# Nanobody mutations against an HTH hxlR-type protein

The target is an HTH hxlR-type domain-containing protein from Bacteroidota.

Target sequence: METSIQKVTSKGINLKDALPNASDYTECTKHLLPLMDTMDLLSGRWKFVILLALWFGGRMRFKEIQRNIPKITGKVLSKELKDLEEHGILTRTVYDTSPVSVVYELTTYGKTLDKVILALREWGVNHRKKVLSK

Starting nanobody (both chains are numbered sequentially): QVQLQESGGGLVQAGGSLRLSCAASGTTILFNDMGWYRQAPGKERELVAGITPRRETNYADSVKSRFTISRDNAKNTVYLQMNSLKPEDTAVYYCAAQAFFDPYELYWGQGTQVTVSS

Co-folded model of the target and the binder:
């Protein structure tokens, strides 16, 4: 991790005063915004599992998704699906059937998360090997 | 508790066909690599066919073009369609499941006998 080191201010004041000011901290935070946005989108224990369920299962109805994710409540699943839909990661399509069929599917944009998920999984598998064995 | 139950084995004439089924319970196959292995008497268990959660398949050379693995996630079941069977295909066939999230989580079925007579 590298931070921008600002020049000593105009009068050669001691180096303690040259510590990053609030503006420097704000600039560092802005450089992390894309990662922070990604973490916010994917936060919680359910988003990854939901994304993988749709990635592996394709088009799925609400109860099909729920059945494949043990311990998720309907309220939580509904909230997570709505959040993912609002970010353009999946679509919710209503079919005029009897009874009405509501189907969820990853968008083309949502499918681009596959490389992120696979990298996290690969790292996690290797990490477990290190922790659980020599 | 995870269980894999194979069915569809039996006695068949050379050149015939069989379809094996593997029904999973206690876990969803959605997040699992699924596979069929076989073991003939006096031999080691060998991979016959595998299918990933993304439906990518692989086959042993000895069964390519004759065997087809497939998965039905809604029924939580994996199939092995075996065509043009030969006496050397005689073995106990085992279903296996390996979790995508944890490769050390591996489950085996009890096996089903396939016997191919000439």
């Amino acid at each position: 991790m590298e931070t921008s080191i600002q020049k000593v201010t105009s009068k050669g004041i001691n180096l303690k005063d040259a510590l990053p000011n609030a503006s420097d901290y704000t600039e560092c935070t802005k450089h992390l915004l894309p990662l922070m946005d990604t973490m916010d989108l994917l936060s919680g224990r359910w988003k990854f599992v939901i994304l993988l369920a749709l990635w592996f299962g394709g088009r799925m109805r609400f109860k099909e998704i729920q059945r494949n994710i043990p311990k998720i409540t309907g309220k939580v699943l509904s909230k997570e699906l709505k959040d993912l839909e609002e970010h353009g990661i999946l679509t919710r399509t209503v079919y005029d059937t009897s009874p009405v069929s509501v189907v969820y599917e990853l968008t083309t944009y949502g499918k681009t998360l596959d490389k992120v998920i696979l990298a996290l999984r690969e790292w996690g598998v290797n990490h477990r090997k290190k922790v659980l064995s020599k | 508790q995870v269980q894999l139950q194979e069915s569809g084995g039996g006695l068949v004439q050379a050149g015939g066909s069989l379809r094996l089924s593997c029904a999973a319970s206690g876990t969803t196959i959605l997040f699992n690599d699924m596979g069929w292995y076989r073991q003939a008497p006096g031999k080691e268990r060998e991979l016959v066919a595998g299918i990933t959660p993304r439906r990518e398949t692989n086959y042993a050379d000895s069964v390519k073009s004759r065997f087809t693995i497939s998965r039905d996630n809604a029924k939580n079941t994996v199939y092995l369609q075996m065509n043009s069977l030969k006496p050397e295909d005689t073995a106990v066939y085992y279903c296996a499941a390996q979790a995508f999230f944890d490769p050390y989580e591996l489950y085996w079925g009890q096996g089903t006998q396939v016997t191919v007579s000439s």

The structures and binding outcomes described here are all computed, not measured.

## Trial 1

Problem: How does the starting nanobody respond to Leu30Ile in CDR1 and Arg54Lys in CDR2?

Solution: Predicted binding is weaker, so the start remains the running best. Binder Leu30 lies against target Ala53, Phe56 and Asn68. Isoleucine keeps Ala53 and Asn68 but trades Phe56 for Gly57 and Met60. Lys54, like the arginine, rests on target Trp55 and Phe56. Losing a Phe56 contact may be the cost, though lysine also lacks arginine's flat guanidinium group, which suits aromatic neighbours.

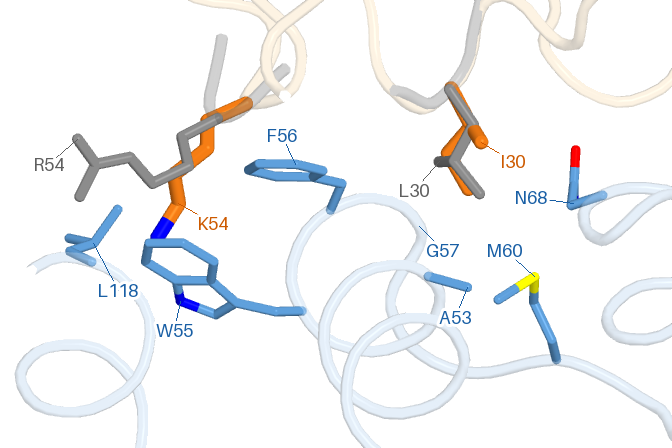
Leu30Ile and Arg54Lys near target Ala53, Trp55, Phe56 and Asn68, with old side chains gray, new ones orange and target residues blue. Each close-up shows one of several predicted models, with close polar atoms joined by dashes; the text follows the consensus of the predictions, so the two can differ.

## Trial 2

Problem: What follows from Phe31Gly in CDR1 with Phe100Leu in CDR3?

Solution: The variant scores far below the running best and is discarded. Binder Phe31 covers target Val49, Leu52, Ala53 and Phe56, while Phe100 meets Phe56, Leu118 and Arg121. The variant has no reliable pose, plausibly because removing both rings leaves much of this hydrophobic surface uncovered.

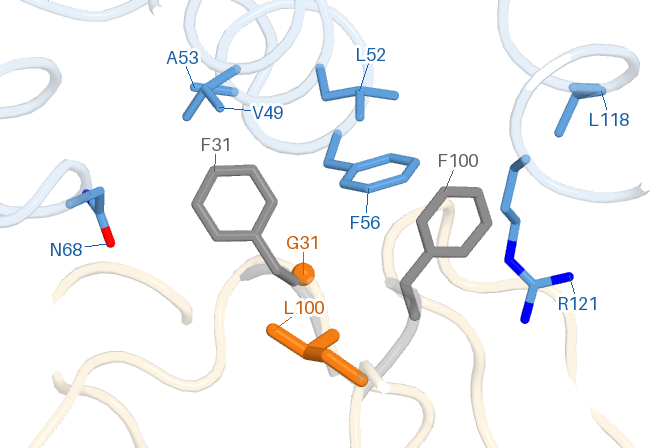
Phe31Gly and Phe100Leu overlaid on the earlier pose, near target Leu52, Phe56 and Leu118.

## Trial 3

Problem: What do Leu30Val in CDR1 and Tyr104Asp in CDR3 do?

Solution: They are predicted to diminish binding sharply, and neither is kept. Valine may be too short to replace binder Leu30 against target Phe56. Tyr104 leans on target Lys129, and although aspartate could in principle pair with that lysine, no convincing complex emerges to show it.

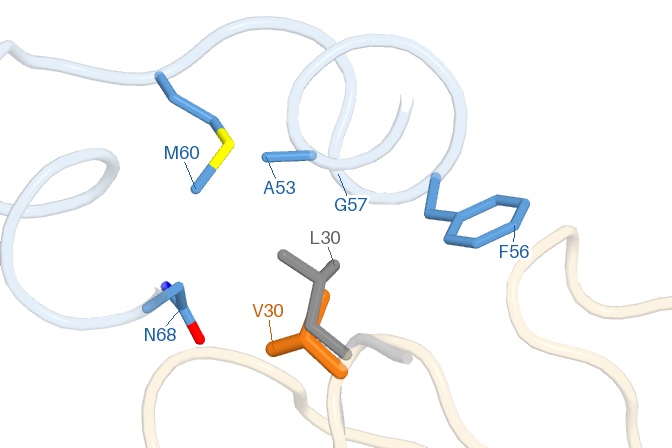
Leu30Val overlaid on the earlier pose, near target Ala53, Phe56 and Asn68.

## Trial 4

Problem: How does CDR3 fare with Phe100Tyr and Asp102Gly?

Solution: The predicted effect is strongly negative, and the running best stands. Binder Asp102 forms a salt bridge with target Arg128, which glycine cannot make. Tyrosine keeps the ring at 100 but brings a hydroxyl toward a largely nonpolar site. With the pose uncertain, either mutation could be responsible.

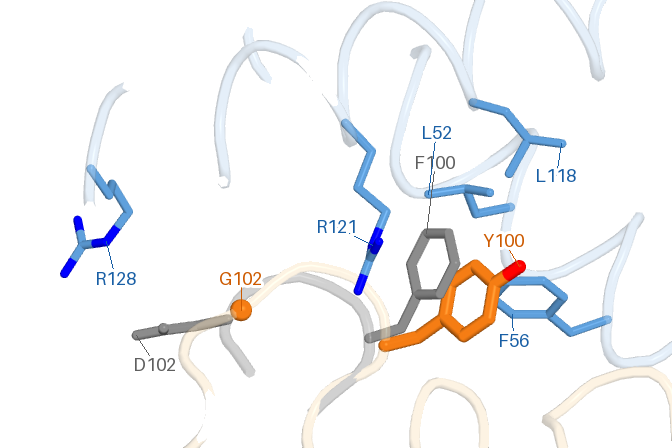
Phe100Tyr and Asp102Gly overlaid on the earlier pose, near target Phe56, Leu118 and Arg128.

## Trial 5

Problem: What if Asp102Gly is paired with Phe100Arg instead?

Solution: This pair also scores far below the running best and is dropped. No dependable pose is found. The salt bridge is again impossible, and binder Arg100 would put a positive charge beside target Arg121. Since this trial and the previous one both change position 100, neither isolates Asp102Gly.

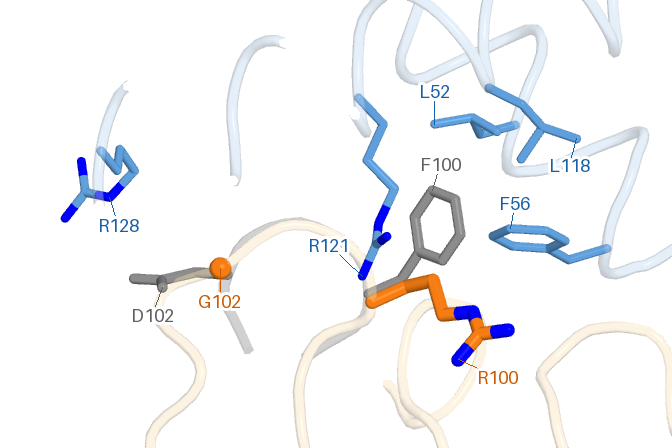
Phe100Arg and Asp102Gly overlaid on the earlier pose, near target Phe56, Arg121 and Arg128.

## Trial 6

Problem: What is the effect of Thr28Glu in CDR1 with Asp102Lys in CDR3?

Solution: Predicted binding is much weaker, so both are set aside. Binder Thr28 touches and hydrogen-bonds to target Asn68, an arrangement the longer glutamate may not reproduce. Lys102 would face target Arg128 with a like charge. Repulsion is a reasonable inference, but the variant cannot be placed with confidence.

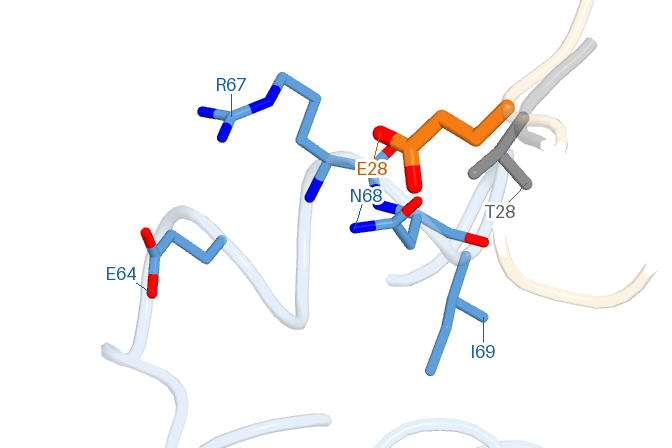
Thr28Glu overlaid on the earlier pose, near target Glu64, Arg67 and Asn68.

## Trial 7

Problem: What happens when CDR3 takes Phe100Pro and Phe101Leu?

Solution: The pair is predicted to diminish binding greatly and is not carried forward. Besides its ring contacts, binder Phe100 has a backbone hydrogen bond to target Arg121. Proline removes the aromatic ring and constrains the backbone, so it might disturb both. Phe101 touches target Leu52, but without a trustworthy pose, its replacement cannot be judged.

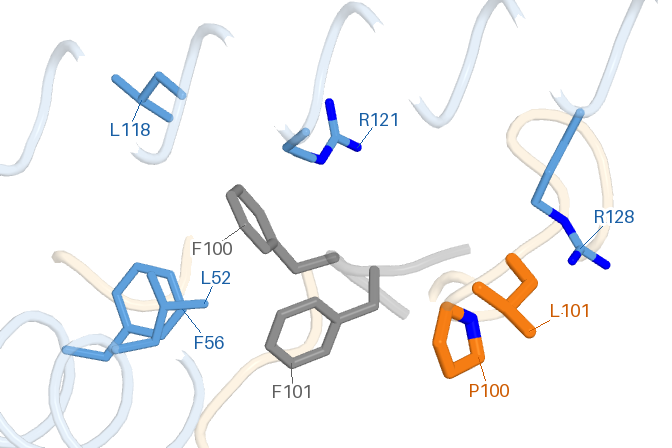
Phe100Pro and Phe101Leu overlaid on the earlier pose, near target Leu52, Phe56 and Arg121.

## Trial 8

Problem: How does the nanobody fare with Pro53Gly in CDR2 and Phe100Ala in CDR3?

Solution: It scores far below the running best, which stays unchanged. Binder Pro53 and Phe100 both press on target Phe56. Glycine and alanine offer little surface to that ring, and glycine may loosen CDR2, which could explain why no clear binding mode appears.

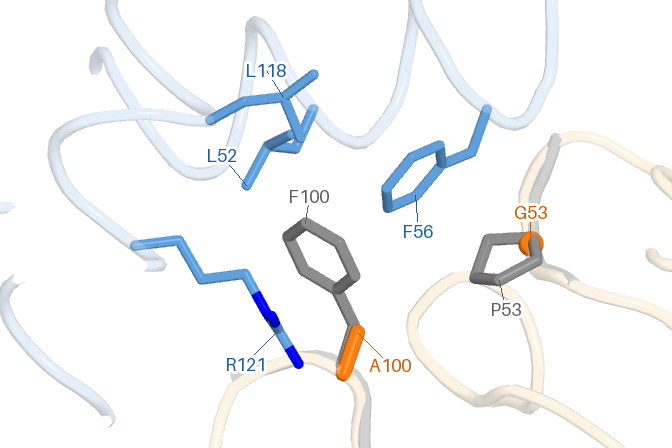
Pro53Gly and Phe100Ala overlaid on the earlier pose, near target Leu52, Phe56 and Leu118.

## Trial 9

Problem: What comes of Phe100Trp and Tyr104Asn, both in CDR3?

Solution: They are predicted to boost binding, and this variant becomes the running best. Binder Trp100 retains the contacts with target Phe56, Leu118 and Arg121, including the backbone hydrogen bond, and also reaches Leu52, Trp55 and Ile117. Asn104 gives up tyrosine's contact with target Lys129 and only grazes Leu132. The larger indole ring filling a hydrophobic site is the likelier source of the gain, although the mutations are not tested separately.

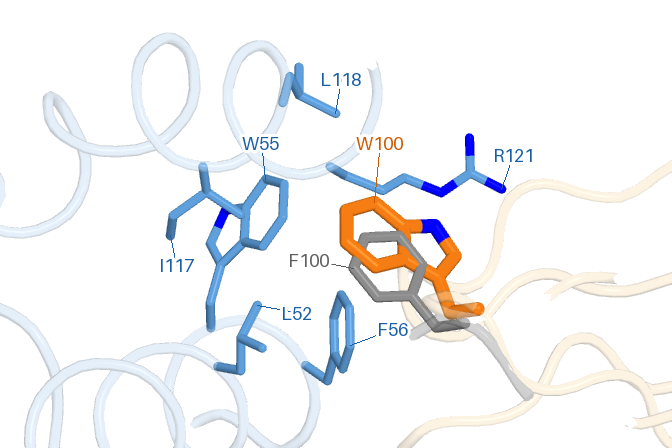
Phe100Trp among target Leu52, Trp55, Phe56, Ile117, Leu118 and Arg121.

## Trial 10

Problem: With Trp100 and Asn104 in place, what do Phe31Trp in CDR1 and Phe101Glu in CDR3 do?

Solution: The predicted effect is strongly negative, and neither is adopted. In the running best, binder Phe31 fits against target Val49, Leu52, Ala53, Phe56 and now Asn68, perhaps leaving no room for tryptophan. Glu101 would set a charge against nonpolar target Leu52. The pose is too uncertain to confirm either idea.

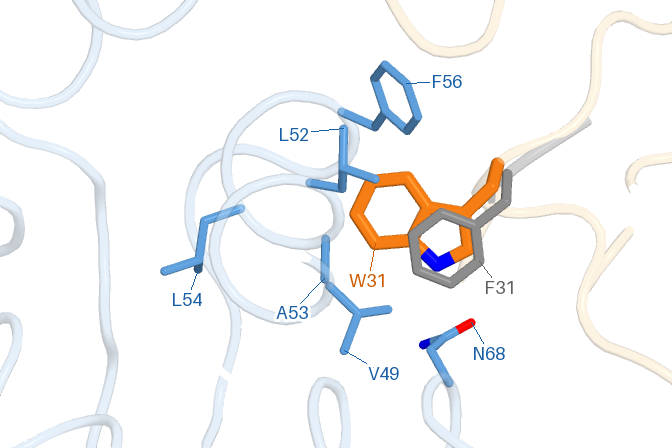
Phe31Trp overlaid on the earlier pose, near target Val49, Leu52, Ala53 and Phe56.

## Trial 11

Problem: What results from Pro53Met in CDR2 and Pro103Tyr in CDR3?

Solution: Predicted binding is far weaker, so both prolines stay. Binder Pro53 sits on target Phe56, and Pro103 on target Val125. The replacements can make nonpolar contacts too, yet no credible complex results. Compact size or the prolines' hold on loop shape may matter here.

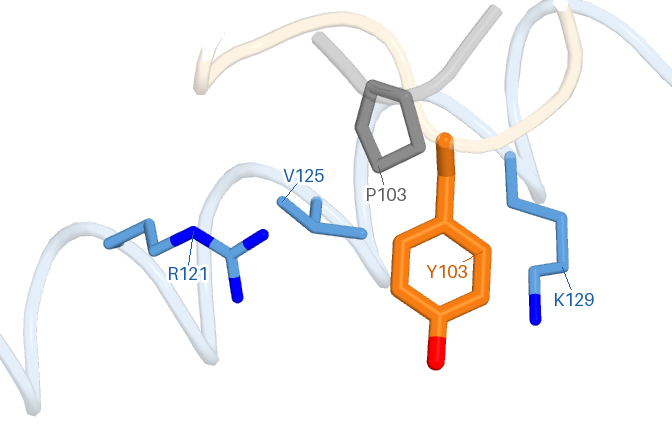
Pro103Tyr overlaid on the earlier pose, near target Arg121, Val125 and Lys129.

## Trial 12

Problem: How do Thr28Val in CDR1 and Pro53Glu in CDR2 affect the design?

Solution: The variant scores far below the running best and is rejected. Valine resembles binder Thr28 in shape but has no hydroxyl to offer target Asn68. Glutamate at 53 would bring a charge up to the ring of target Phe56. Both are plausible costs, with no settled pose to tell them apart.

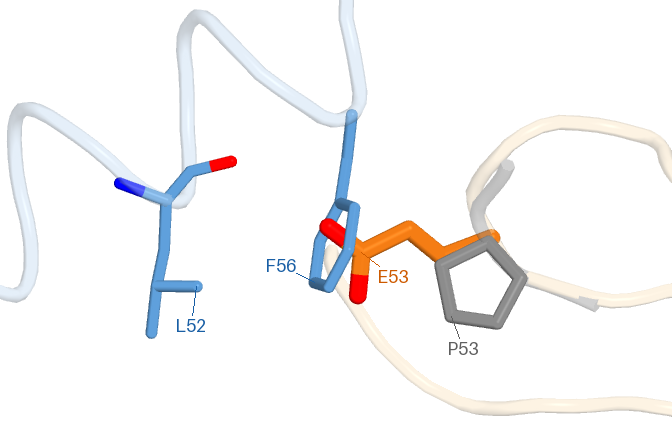
Pro53Glu overlaid on the earlier pose, near target Leu52 and Phe56.

## Trial 13

Problem: What about Phe31Asn in CDR1 together with Pro53Ala in CDR2?

Solution: These mutations are predicted to diminish binding severely and are left behind. Small, polar asparagine seems a poor substitute for binder Phe31 on the patch around target Val49 and Leu52, while Ala53 in the binder offers target Phe56 less surface than proline. The variant's placement is unresolved.

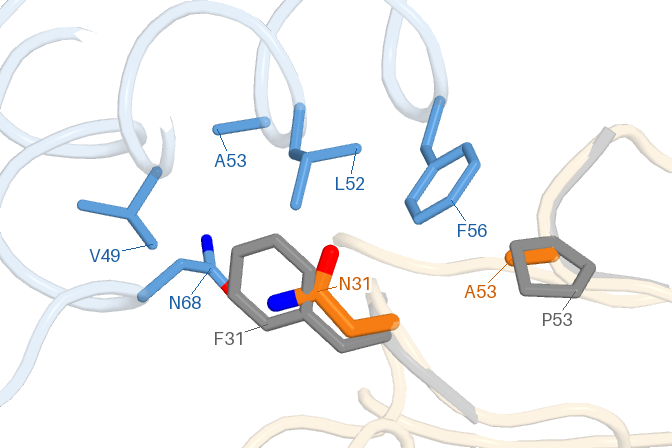
Phe31Asn and Pro53Ala overlaid on the earlier pose, near target Val49, Leu52 and Phe56.

## Trial 14

Problem: What follows from Thr28Pro in CDR1 and the reversion Trp100Phe in CDR3?

Solution: The predicted effect is strongly negative, so the running best holds. Binder Phe100 would presumably give up tryptophan's reach to target Leu52, Trp55 and Ile117. However, the starting design docks with Phe100, whereas this variant has no reliable pose. That casts suspicion on Pro28, which could lose the hydrogen bond to target Asn68 and reshape CDR1.

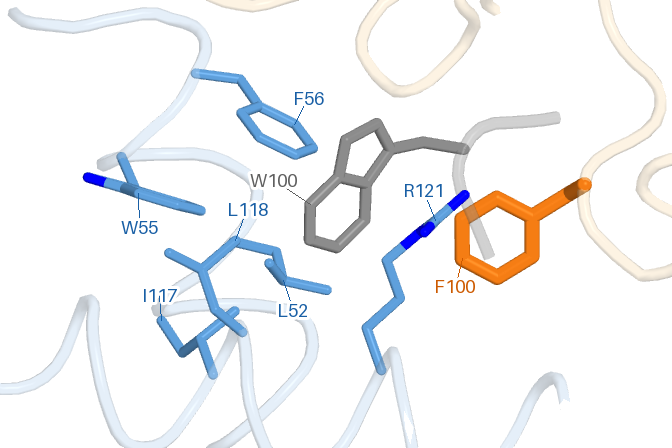
Trp100Phe overlaid on the earlier pose, near target Leu52, Trp55, Phe56 and Ile117.

## Trial 15

Problem: How does CDR3 respond to Phe101Leu and Asn104Gln?

Solution: Predicted binding is stronger, and both mutations enter the running best. Binder Phe101 touches only target Leu52, whereas Leu101 also meets Phe48 and Arg121, suggesting that its branched side chain fits better. Gln104 merely brushes target Lys129 and Leu132, so leucine probably contributes more, though this is not isolated. Leu101 also appears in trial 7, which points to Pro100 as the likelier difficulty there.

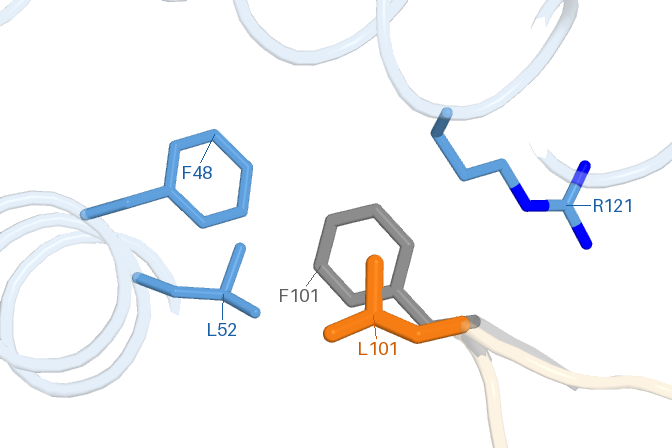
Phe101Leu beside target Phe48, Leu52 and Arg121.

## Trial 16

Problem: What do Phe31Pro in CDR1 and Arg54His in CDR2 do to this design?

Solution: The variant scores far below the running best and is not kept. Proline is unlikely to span the patch that binder Phe31 covers, from target Val49 to Phe56. Histidine is shorter than Arg54 and may miss target Trp55 and Phe56. No dependable pose is available to divide the blame.

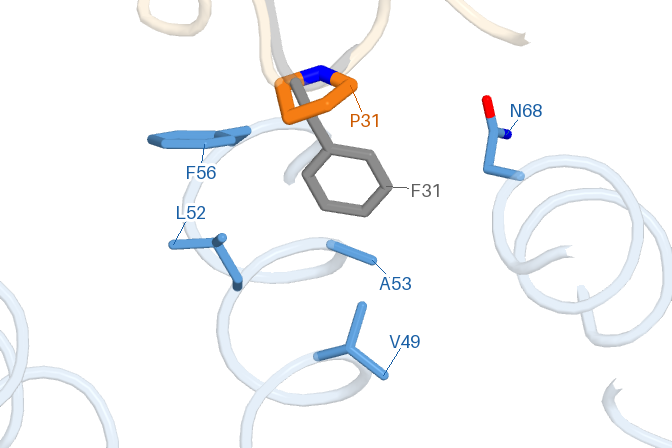
Phe31Pro overlaid on the earlier pose, near target Val49, Leu52, Ala53 and Phe56.

## What the predictions favor

The best design overall comes from trial 15 and carries Phe100Trp, Phe101Leu and Tyr104Gln relative to the start. It scores above the starting nanobody, and its interface is predicted with confidence.

Final sequence: QVQLQESGGGLVQAGGSLRLSCAASGTTILFNDMGWYRQAPGKERELVAGITPRRETNYADSVKSRFTISRDNAKNTVYLQMNSLKPEDTAVYYCAAQAWLDPQELYWGQGTQVTVSS

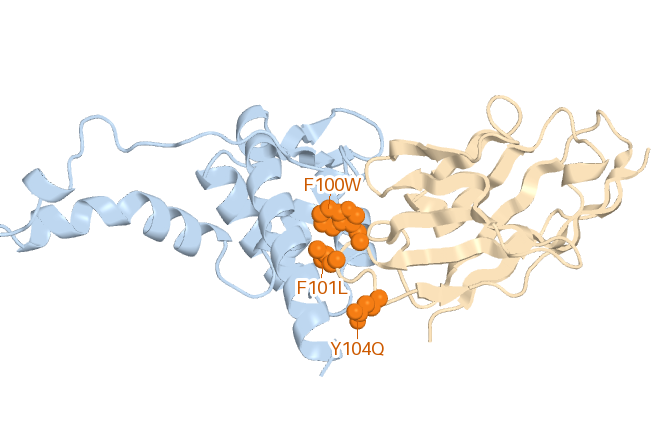
The final complex, with the target pale blue, the binder pale orange and side chains that differ from the start as orange spheres.

The predictions favor close nonpolar coverage of the helical surface around target Leu52 and Phe56. In CDR3, that means a large aromatic at binder position 100, with tryptophan reaching Trp55 and Ile117 while its backbone bonds to Arg121, and leucine at 101 toward Phe48. Binder Leu30, Phe31, Pro53 and Arg54 complete the enclosure of target Phe56.

At the edges, the favored design keeps binder Thr28 hydrogen-bonded to target Asn68, acidic Asp102 paired with Arg128, and compact Pro103 on Val125. Position 104 makes little contact and accommodates a neutral amide.

The predictions argue against small or charged residues on the hydrophobic patch, replacing binder Phe31 or the prolines at 53 and 103, and giving up the polar contacts at 28 and 102. Because every trial changes two residues, these preferences for individual positions remain inferences.